# Side-chain swaps in a minibinder against an archaeal inorganic diphosphatase

The site considered here, on an archaeal inorganic diphosphatase, poses a problem of mixed chemistry. Aromatic and aliphatic side chains lie among charged residues and loop backbone, so a binder must cover nonpolar surface while compensating any polar groups it takes from water.

Target sequence: MSMEEFDACIEMLAGSSLKHVYNEKLGKLVVHRKSAFPLPKNFNYGFIKGTLSHDGDPLDVFVMSSKRLRLGSTVKARAIGLLYVKDETGIDNKIMAVDSSDKTMGEILELSMLDKEKLNSLIYMLEHNKDGLKGRWTKVYSIGDSKKALLEIRASFKNFRNRNI

Starting 83-residue minibinder: QEEGEMTEEERKLEIKFRDKFLRQMIKKVAAENGGNQELKDELMDLADQWKDKVENAETQDEALDINDKYTLALFKVMKKAKQ

Predicted starting complex, target first:
Amino acid sequence: MSMEEFDACIEMLAGSSLKHVYNEKLGKLVVHRKSAFPLPKNFNYGFIKGTLSHDGDPLDVFVMSSKRLRLGSTVKARAIGLLYVKDETGIDNKIMAVDSSDKTMGEILELSMLDKEKLNSLIYMLEHNKDGLKGRWTKVYSIGDSKKALLEIRASFKNFRNRNI
Amino acid sequence: QEEGEMTEEERKLEIKFRDKFLRQMIKKVAAENGGNQELKDELMDLADQWKDKVENAETQDEALDINDKYTLALFKVMKKAKQ
Repeated sequence: MSMEEFDACIEMLAGSSLKHVYNEKLGKLVVHRKSAFPLPKNFNYGFIKGTLSHDGDPLDVFVMSSKRLRLGSTVKARAIGLLYVKDETGIDNKIMAVDSSDKTMGEILELSMLDKEKLNSLIYMLEHNKDGLKGRWTKVYSIGDSKKALLEIRASFKNFRNRNI
Repeated sequence: QEEGEMTEEERKLEIKFRDKFLRQMIKKVAAENGGNQELKDELMDLADQWKDKVENAETQDEALDINDKYTLALFKVMKKAKQ
């Protein structure tokens, strides 16, 4: 299988409602945001290292793993699709990926192979994560396959390499 | 077991925090739907069931399965209420 792997830094674990970020002044991870609902089993969230998306942040990724991952760790991952997402600030697409070291998850090649109800639960969580916050919203308006995800990832790597030009 | 697993103390704190947050969210959802008491009661019942099941879970995998089950149940009730 010809696979393009990337390094994902994990900011939020399966089952957690808390997103963490590294605070350089404190020298540790701190809570950045609370989610309305916990991440589903096997879904972890973070960013793809060495990328720059249109909003000036690294490209966001969900990483599926049957393994218990550690907050702040780096995991080698492979894209299986993406969610086309907008929020009140613009485009906020999310890559869907699997942990490359996980033999169980490694058999998943495309989002279409996932349990539909589980994927719908994740999408609902994304669309309602900001409920109750004035002027804040998120919408998932389409789903892309692994080829579309790879195009987004490659563009984000290029943006990062070119960030000072 | 120790790497990547929650300690018992961390697990208890996560459950306590989620219980508090979930009940606050349920009250807000009910208020946003005209103070619908039937909706509030149904969601609170699901929250009670979730808390009981997750507190008695024997493994992290079981706890995650319980979380997924009750999150889905809550979503279905909330989605139906918006129609």

Every effect reported rests on evaluating a predicted interface, so structures and outcomes alike are computed rather than measured.

Each round applies swaps to the current lead, the best design so far. Target residues are labelled as such, and all others belong to the binder, which initially engages through helices 1 and 3.

## 1. Positions 28, 68 and 72

With K to R at position 28, D to N at 68 and L to F at 72, predicted binding falls sharply. No reliable pose emerges, so the cause is uncertain. In the retained lead, helix 3 sets L72 against target E117, while D68 hydrogen-bonds to the backbone of target K41.

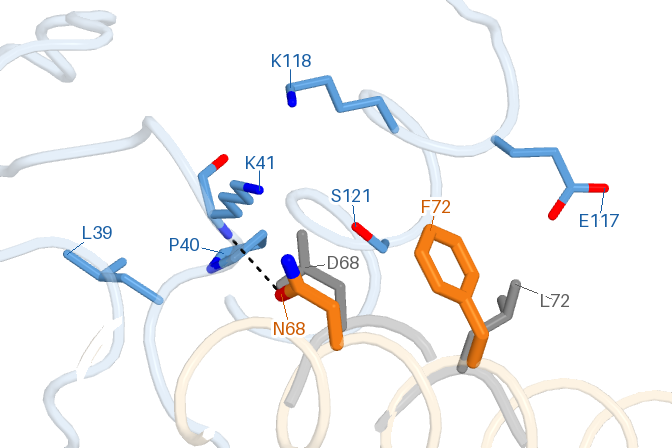
D to N at 68 and L to F at 72 (old side chains gray, new orange), with target P40, K41 and E117 (blue). Here and below, any dashes link polar atoms that lie close in one sampled model; the text follows the consensus of the predictions, so the two can differ.

## 2. Positions 14, 65 and 72

The complex bearing E to L at position 14, D to E at 65 and L to R at 72 is predicted to be far looser, and the lead stands. The variant cannot be placed confidently, though disturbing the salt bridge from D65 to target K41 may contribute.

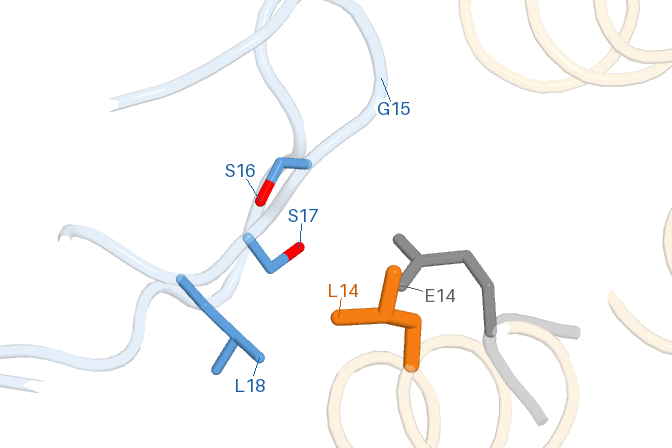
E to L at 14, with target G15 through L18.

## 3. Positions 4, 17 and 64

Given G to Y at position 4, F to W at 17 and L to E at 64, the binder is expected to bind about equally well. On helix 3, E64 gains a salt bridge to target R68, while on helix 1, W17 loses target L18. These changes may cancel, and none is kept.

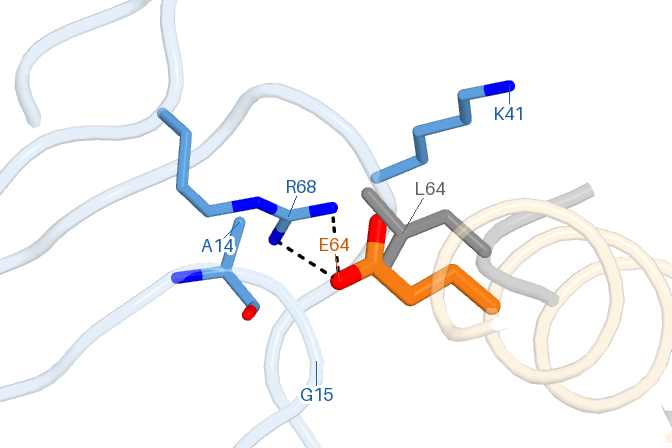
L to E at 64, with target G15, K41 and R68.

## 4. Positions 14, 71 and 75

After E to T at position 14, T to M at 71 and F to K at 75, computed binding drops steeply, leaving the lead unchanged. The new pose is unresolved. F75 normally nestles against target F37, Y124 and M125, a nonpolar patch probably ill suited to lysine's charge.

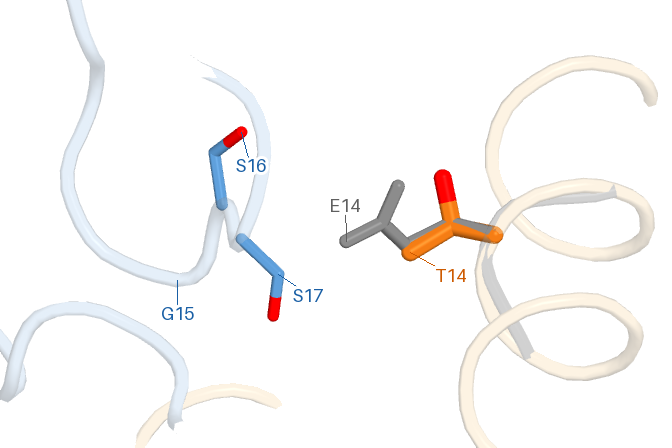
E to T at 14, overlaid on the earlier pose, with target G15, S16 and S17.

## 5. Positions 4, 17 and 68

Swapping G to W at position 4, F to D at 17 and D to Y at 68 gives a much looser predicted complex, which is discarded. There is no dependable pose to interpret. Aspartate may suit the neighbouring target L18 poorly, or tyrosine may crowd target P40 and K41.

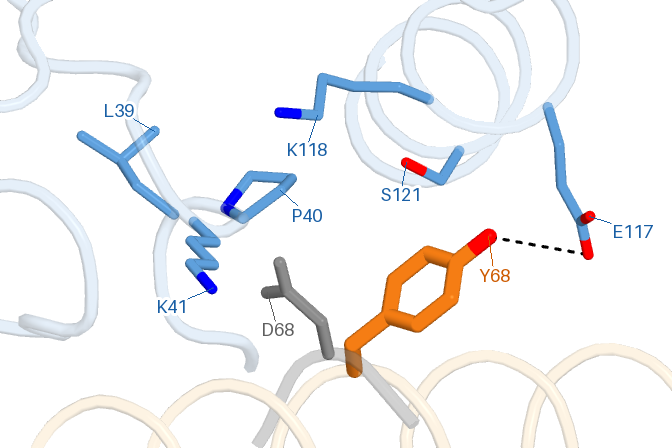
D to Y at 68, with target P40, K41 and E117.

## 6. Positions 6 and 17

With M to Y at position 6 and F to I at 17, the binder is predicted to bind far better and becomes the current lead. Y6, in a loop, only grazes target G15, and I17 preserves contact with target L18 and K34. Elsewhere, R18 gains packing with target S17 and A36, and K28 hydrogen-bonds to the backbone of target G132. Helix 1 may therefore sit better, though neither swap can be credited alone.

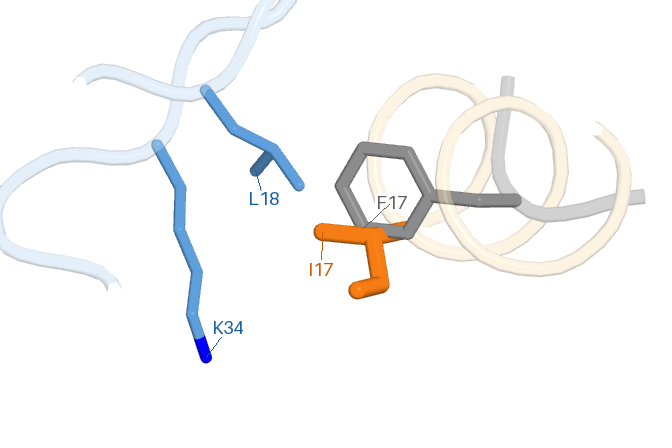
F to I at 17, with target L18 and K34.

## 7. Positions 5, 8 and 21

On swapping E to D at position 5, E to P at 8 and F to V at 21, predicted binding declines, so the lead holds. D5 gains a salt bridge to target R68, and V21 trades target K34 for S35. Packing lost by R18 on target S17 and by W50 on target P38 may outweigh the gain.

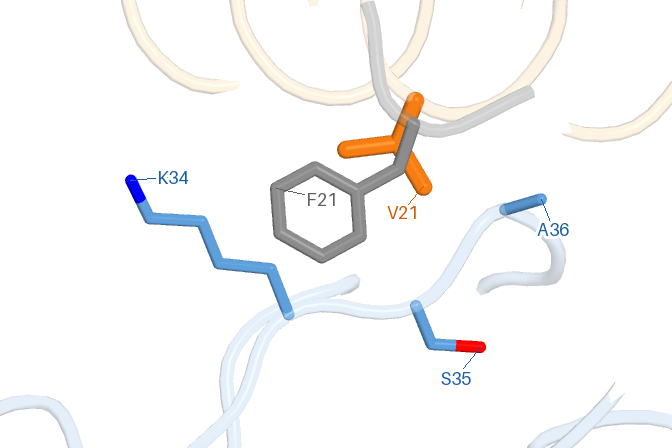
F to V at 21, with target K34, S35 and A36.

## 8. Positions 3, 74 and 82

The complex carrying E to M at position 3, L to F at 74 and K to M at 82 is modelled as looser and is set aside. F74 packs against target F37, but the methionines forfeit hydrogen bonds to target R70 and H128. The added nonpolar contact apparently fails to offset these and other losses.

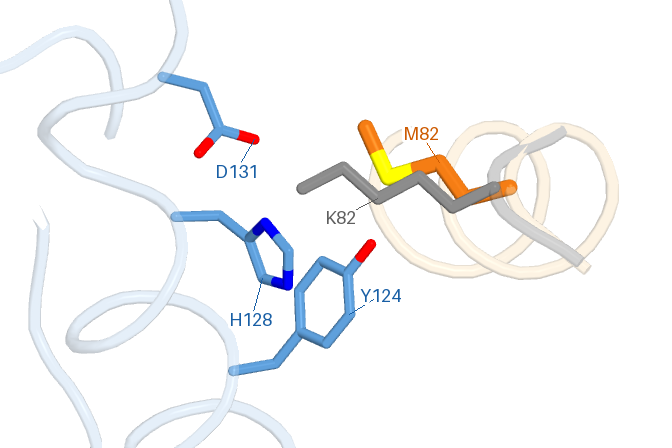
K to M at 82, with target Y124, H128 and D131.

## 9. Positions 14, 79 and 82

Given E to D at position 14, K to R at 79 and K to D at 82, the binder is expected to bind far worse, and the lead remains. The shorter D14 loses a hydrogen bond to target S16, and D82 loses one to target H128. Reversing the charge near target D131 may add repulsion.

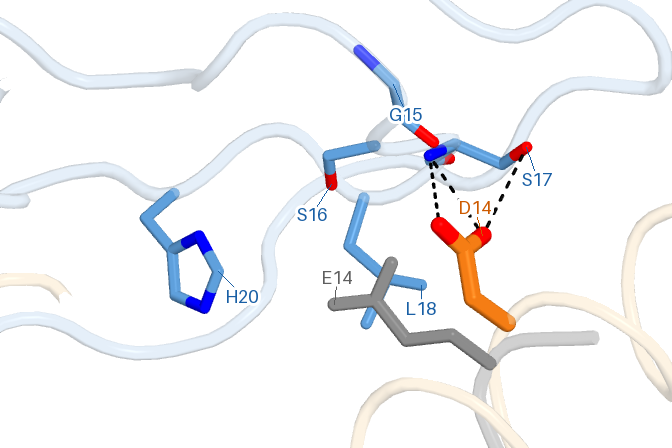
E to D at 14, with target S16, S17 and L18.

## 10. Positions 5, 18 and 25

With E to D at position 5, R to Q at 18 and M to Y at 25, predicted binding rises, and all three swaps carry forward. On helix 1, Y25 keeps methionine's contacts with target F37 and D131, adds target A36 and hydrogen-bonds to the backbone of target H128. Q18 gives up some packing but bonds to the backbone of target G15. Pairing polar groups with target backbone plausibly helps, although no swap is isolated.

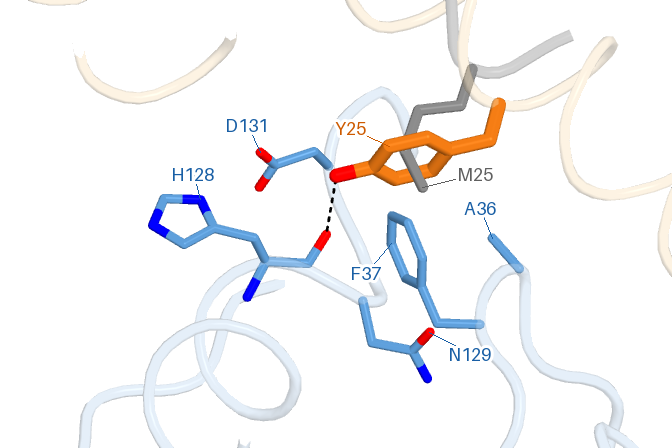
M to Y at 25, with target A36, F37, H128 and D131.

## 11. Positions 67 and 75

Swapping N to Q at position 67 and F to Y at 75 yields a far looser predicted complex, so neither is kept. Q67 still meets target P38, but Y75 loses target F37, S121 and M125, retaining only target Y124. The patch may not accommodate the added hydroxyl.

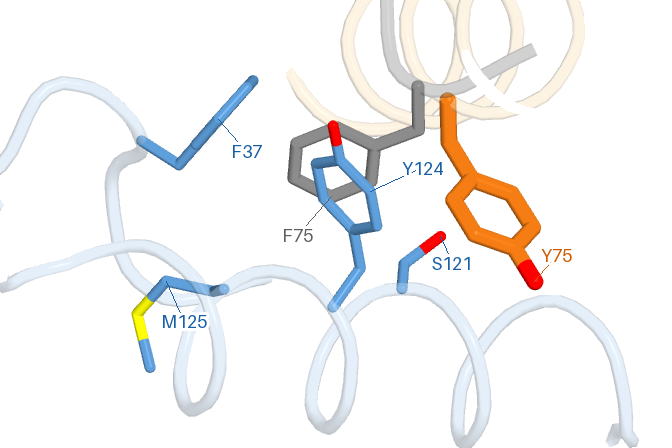
F to Y at 75, with target F37, S121, Y124 and M125.

## 12. Positions 3, 71 and 75

With E to K at position 3, T to V at 71 and F to N at 75, the binder is predicted to bind much worse, and the lead stands. V71, like threonine, makes only glancing contact. N75 retains just target Y124, suggesting that a small amide cannot replace the ring's nonpolar surface.

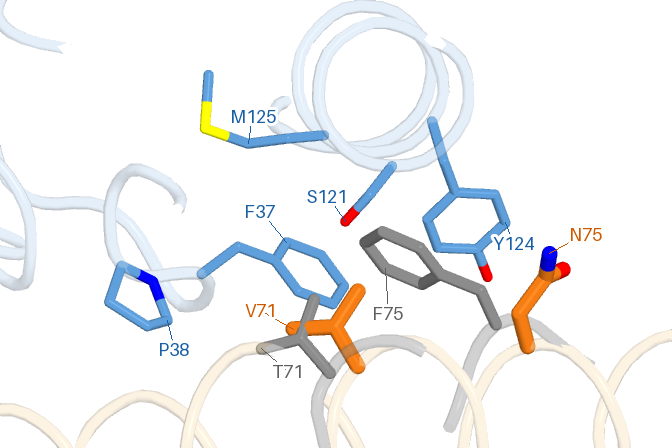
F to N at 75 and T to V at 71, with target F37, S121, Y124 and M125.

## 13. Positions 14, 32 and 65

After E to D at position 14, E to K at 32 and D to T at 65, computed binding stays about level, and nothing is adopted. D14 loses hydrogen bonds, and T65 replaces the salt bridge to target K41 with a hydrogen bond. On helix 1, K32 removes a like-charge pairing with target D131 but loses the bond to target G132. Relieved repulsion may balance these losses.

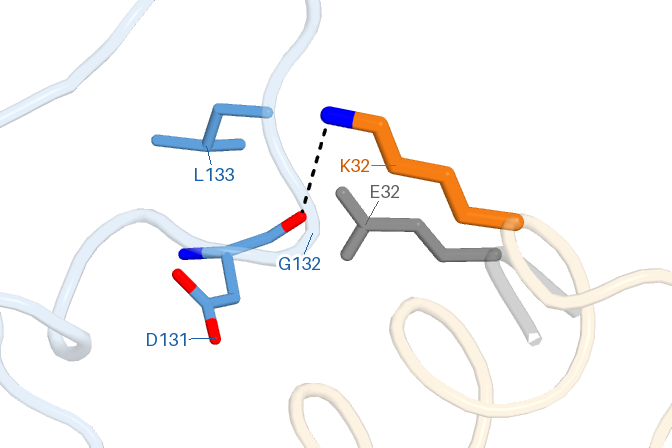
E to K at 32, with target D131, G132 and L133.

## 14. Positions 14 and 25

The complex bearing E to Y at position 14 and Y to F at 25 is predicted to be about as tight as with the current lead, which stays. F25 preserves the ring's packing without bonding to target H128, and Y14 loses bonds to target S16 and S17. These hydrogen bonds seem dispensable, though new salt bridges to target R68 may compensate.

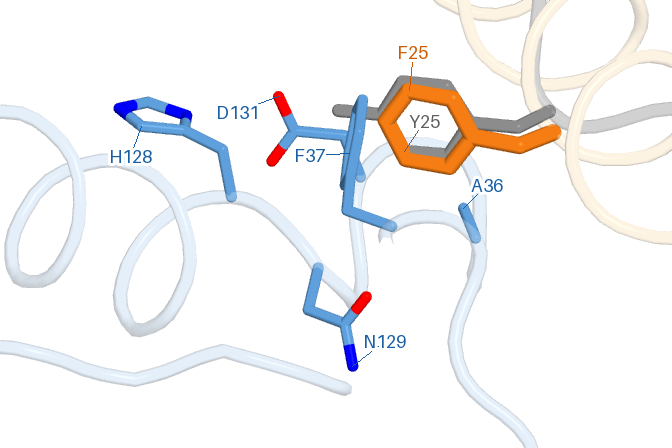
Y to F at 25, with target A36, F37, H128 and D131.

## 15. Positions 5, 32 and 60

Given D to V at position 5, E to L at 32 and Q to A at 60, the binder is expected to bind much the same, leaving the lead unchanged. L32 packs against target G132 instead of hydrogen-bonding to it, and A60 on helix 3 no longer reaches target R68. These positions appear tolerant.

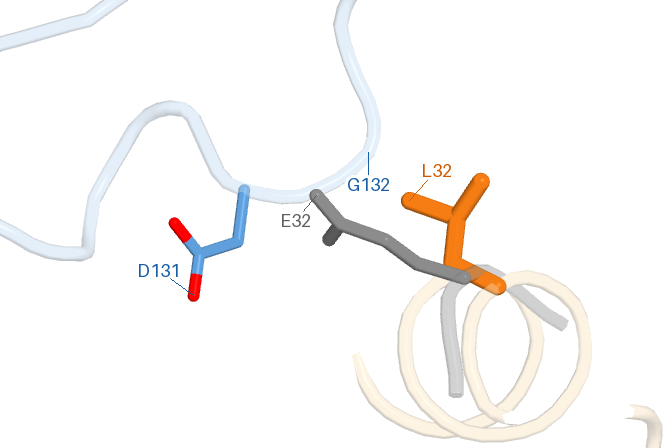
E to L at 32, with target D131 and G132.

## 16. Positions 5 and 75

With D to M at position 5 and F to W at 75, predicted binding falls steeply, and both swaps are dropped. Position 5 hardly engages the target before or after. W75 keeps only target Y124, so the larger ring probably fits the patch poorly.

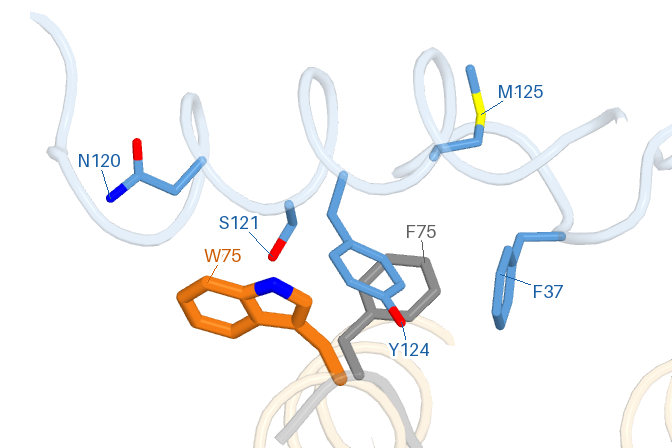
F to W at 75, with target F37, S121, Y124 and M125.

## 17. Positions 2, 21 and 28

Swapping E to R at position 2, F to V at 21 and K to N at 28 gives a tighter predicted complex and a new lead. V21 trades target L18 for A36, and L74 gains packing with target F37, while R2 and N28 only skim the surface. Valine may let the helices settle differently, but it also appears in the setback of round 7, so any benefit depends on context.

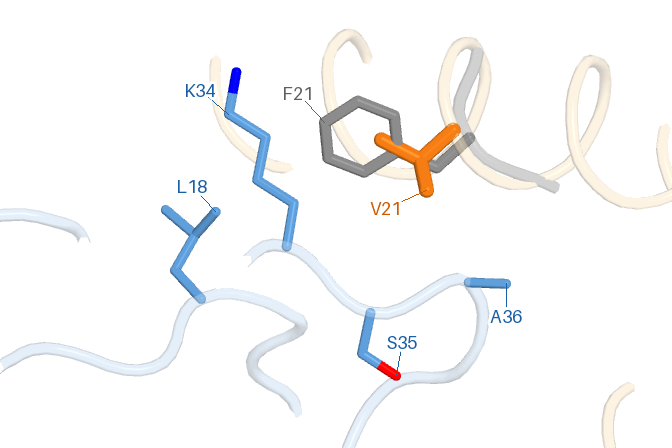
F to V at 21, with target L18, K34 and A36.

## 18. Positions 8, 52 and 82

With E to P at position 8, D to T at 52 and K to A at 82, the binder is predicted to bind about as well, and the lead holds. None of these helical positions steadily contacts the target before or after. Salt bridges gained elsewhere, to target R68 and R70, bring no evident net benefit.

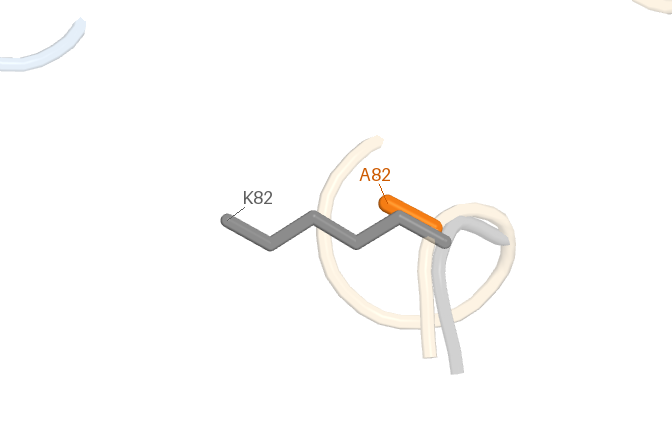
K to A at 82, with no target residue near enough to draw.

## What the target wants

The best design overall comes from round 17, combines the swaps of rounds 6, 10 and 17, and is predicted to bind far better than the start.

Final sequence: QREGDYTEEERKLEIKIQDKVLRQYIKNVAAENGGNQELKDELMDLADQWKDKVENAETQDEALDINDKYTLALFKVMKKAKQ

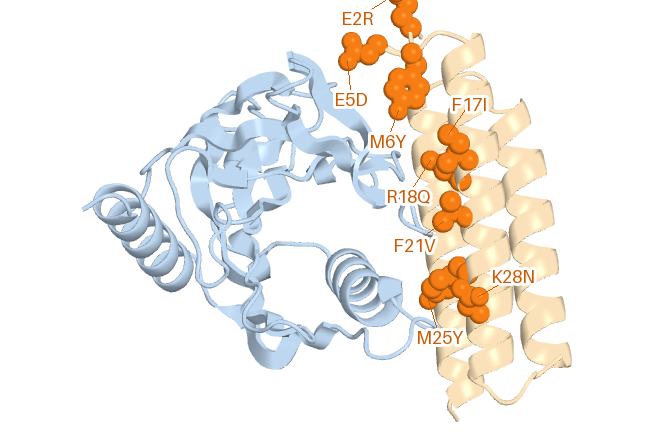
The final complex, with the target pale blue, the binder pale orange and side chains differing from the start as orange spheres.

The predictions most clearly favor phenylalanine at position 75, against target F37, S121, Y124 and M125. Every variant with lysine, asparagine, tyrosine or tryptophan there fares far worse, although each carries other swaps. Helix 3 also presents the acidic D65 and D68 to target K41 and the aliphatic L72 to target E117. Threonine appears tolerable at 65, whereas all variants altering 68 or 72 lose a reliable pose.

On helix 1, the favored combination is isoleucine at 17, a hydrogen-bonding glutamine at 18, valine at 21 in the appropriate context, and an aromatic ring at 25 beside target A36 and F37. Positions 5, 14, 32 and 60 appear more permissive. Overall, the predictions favor closely fitted nonpolar packing around target F37, and argue against adding polarity or bulk at position 75 or relying on extra salt bridges to target R68 and R70.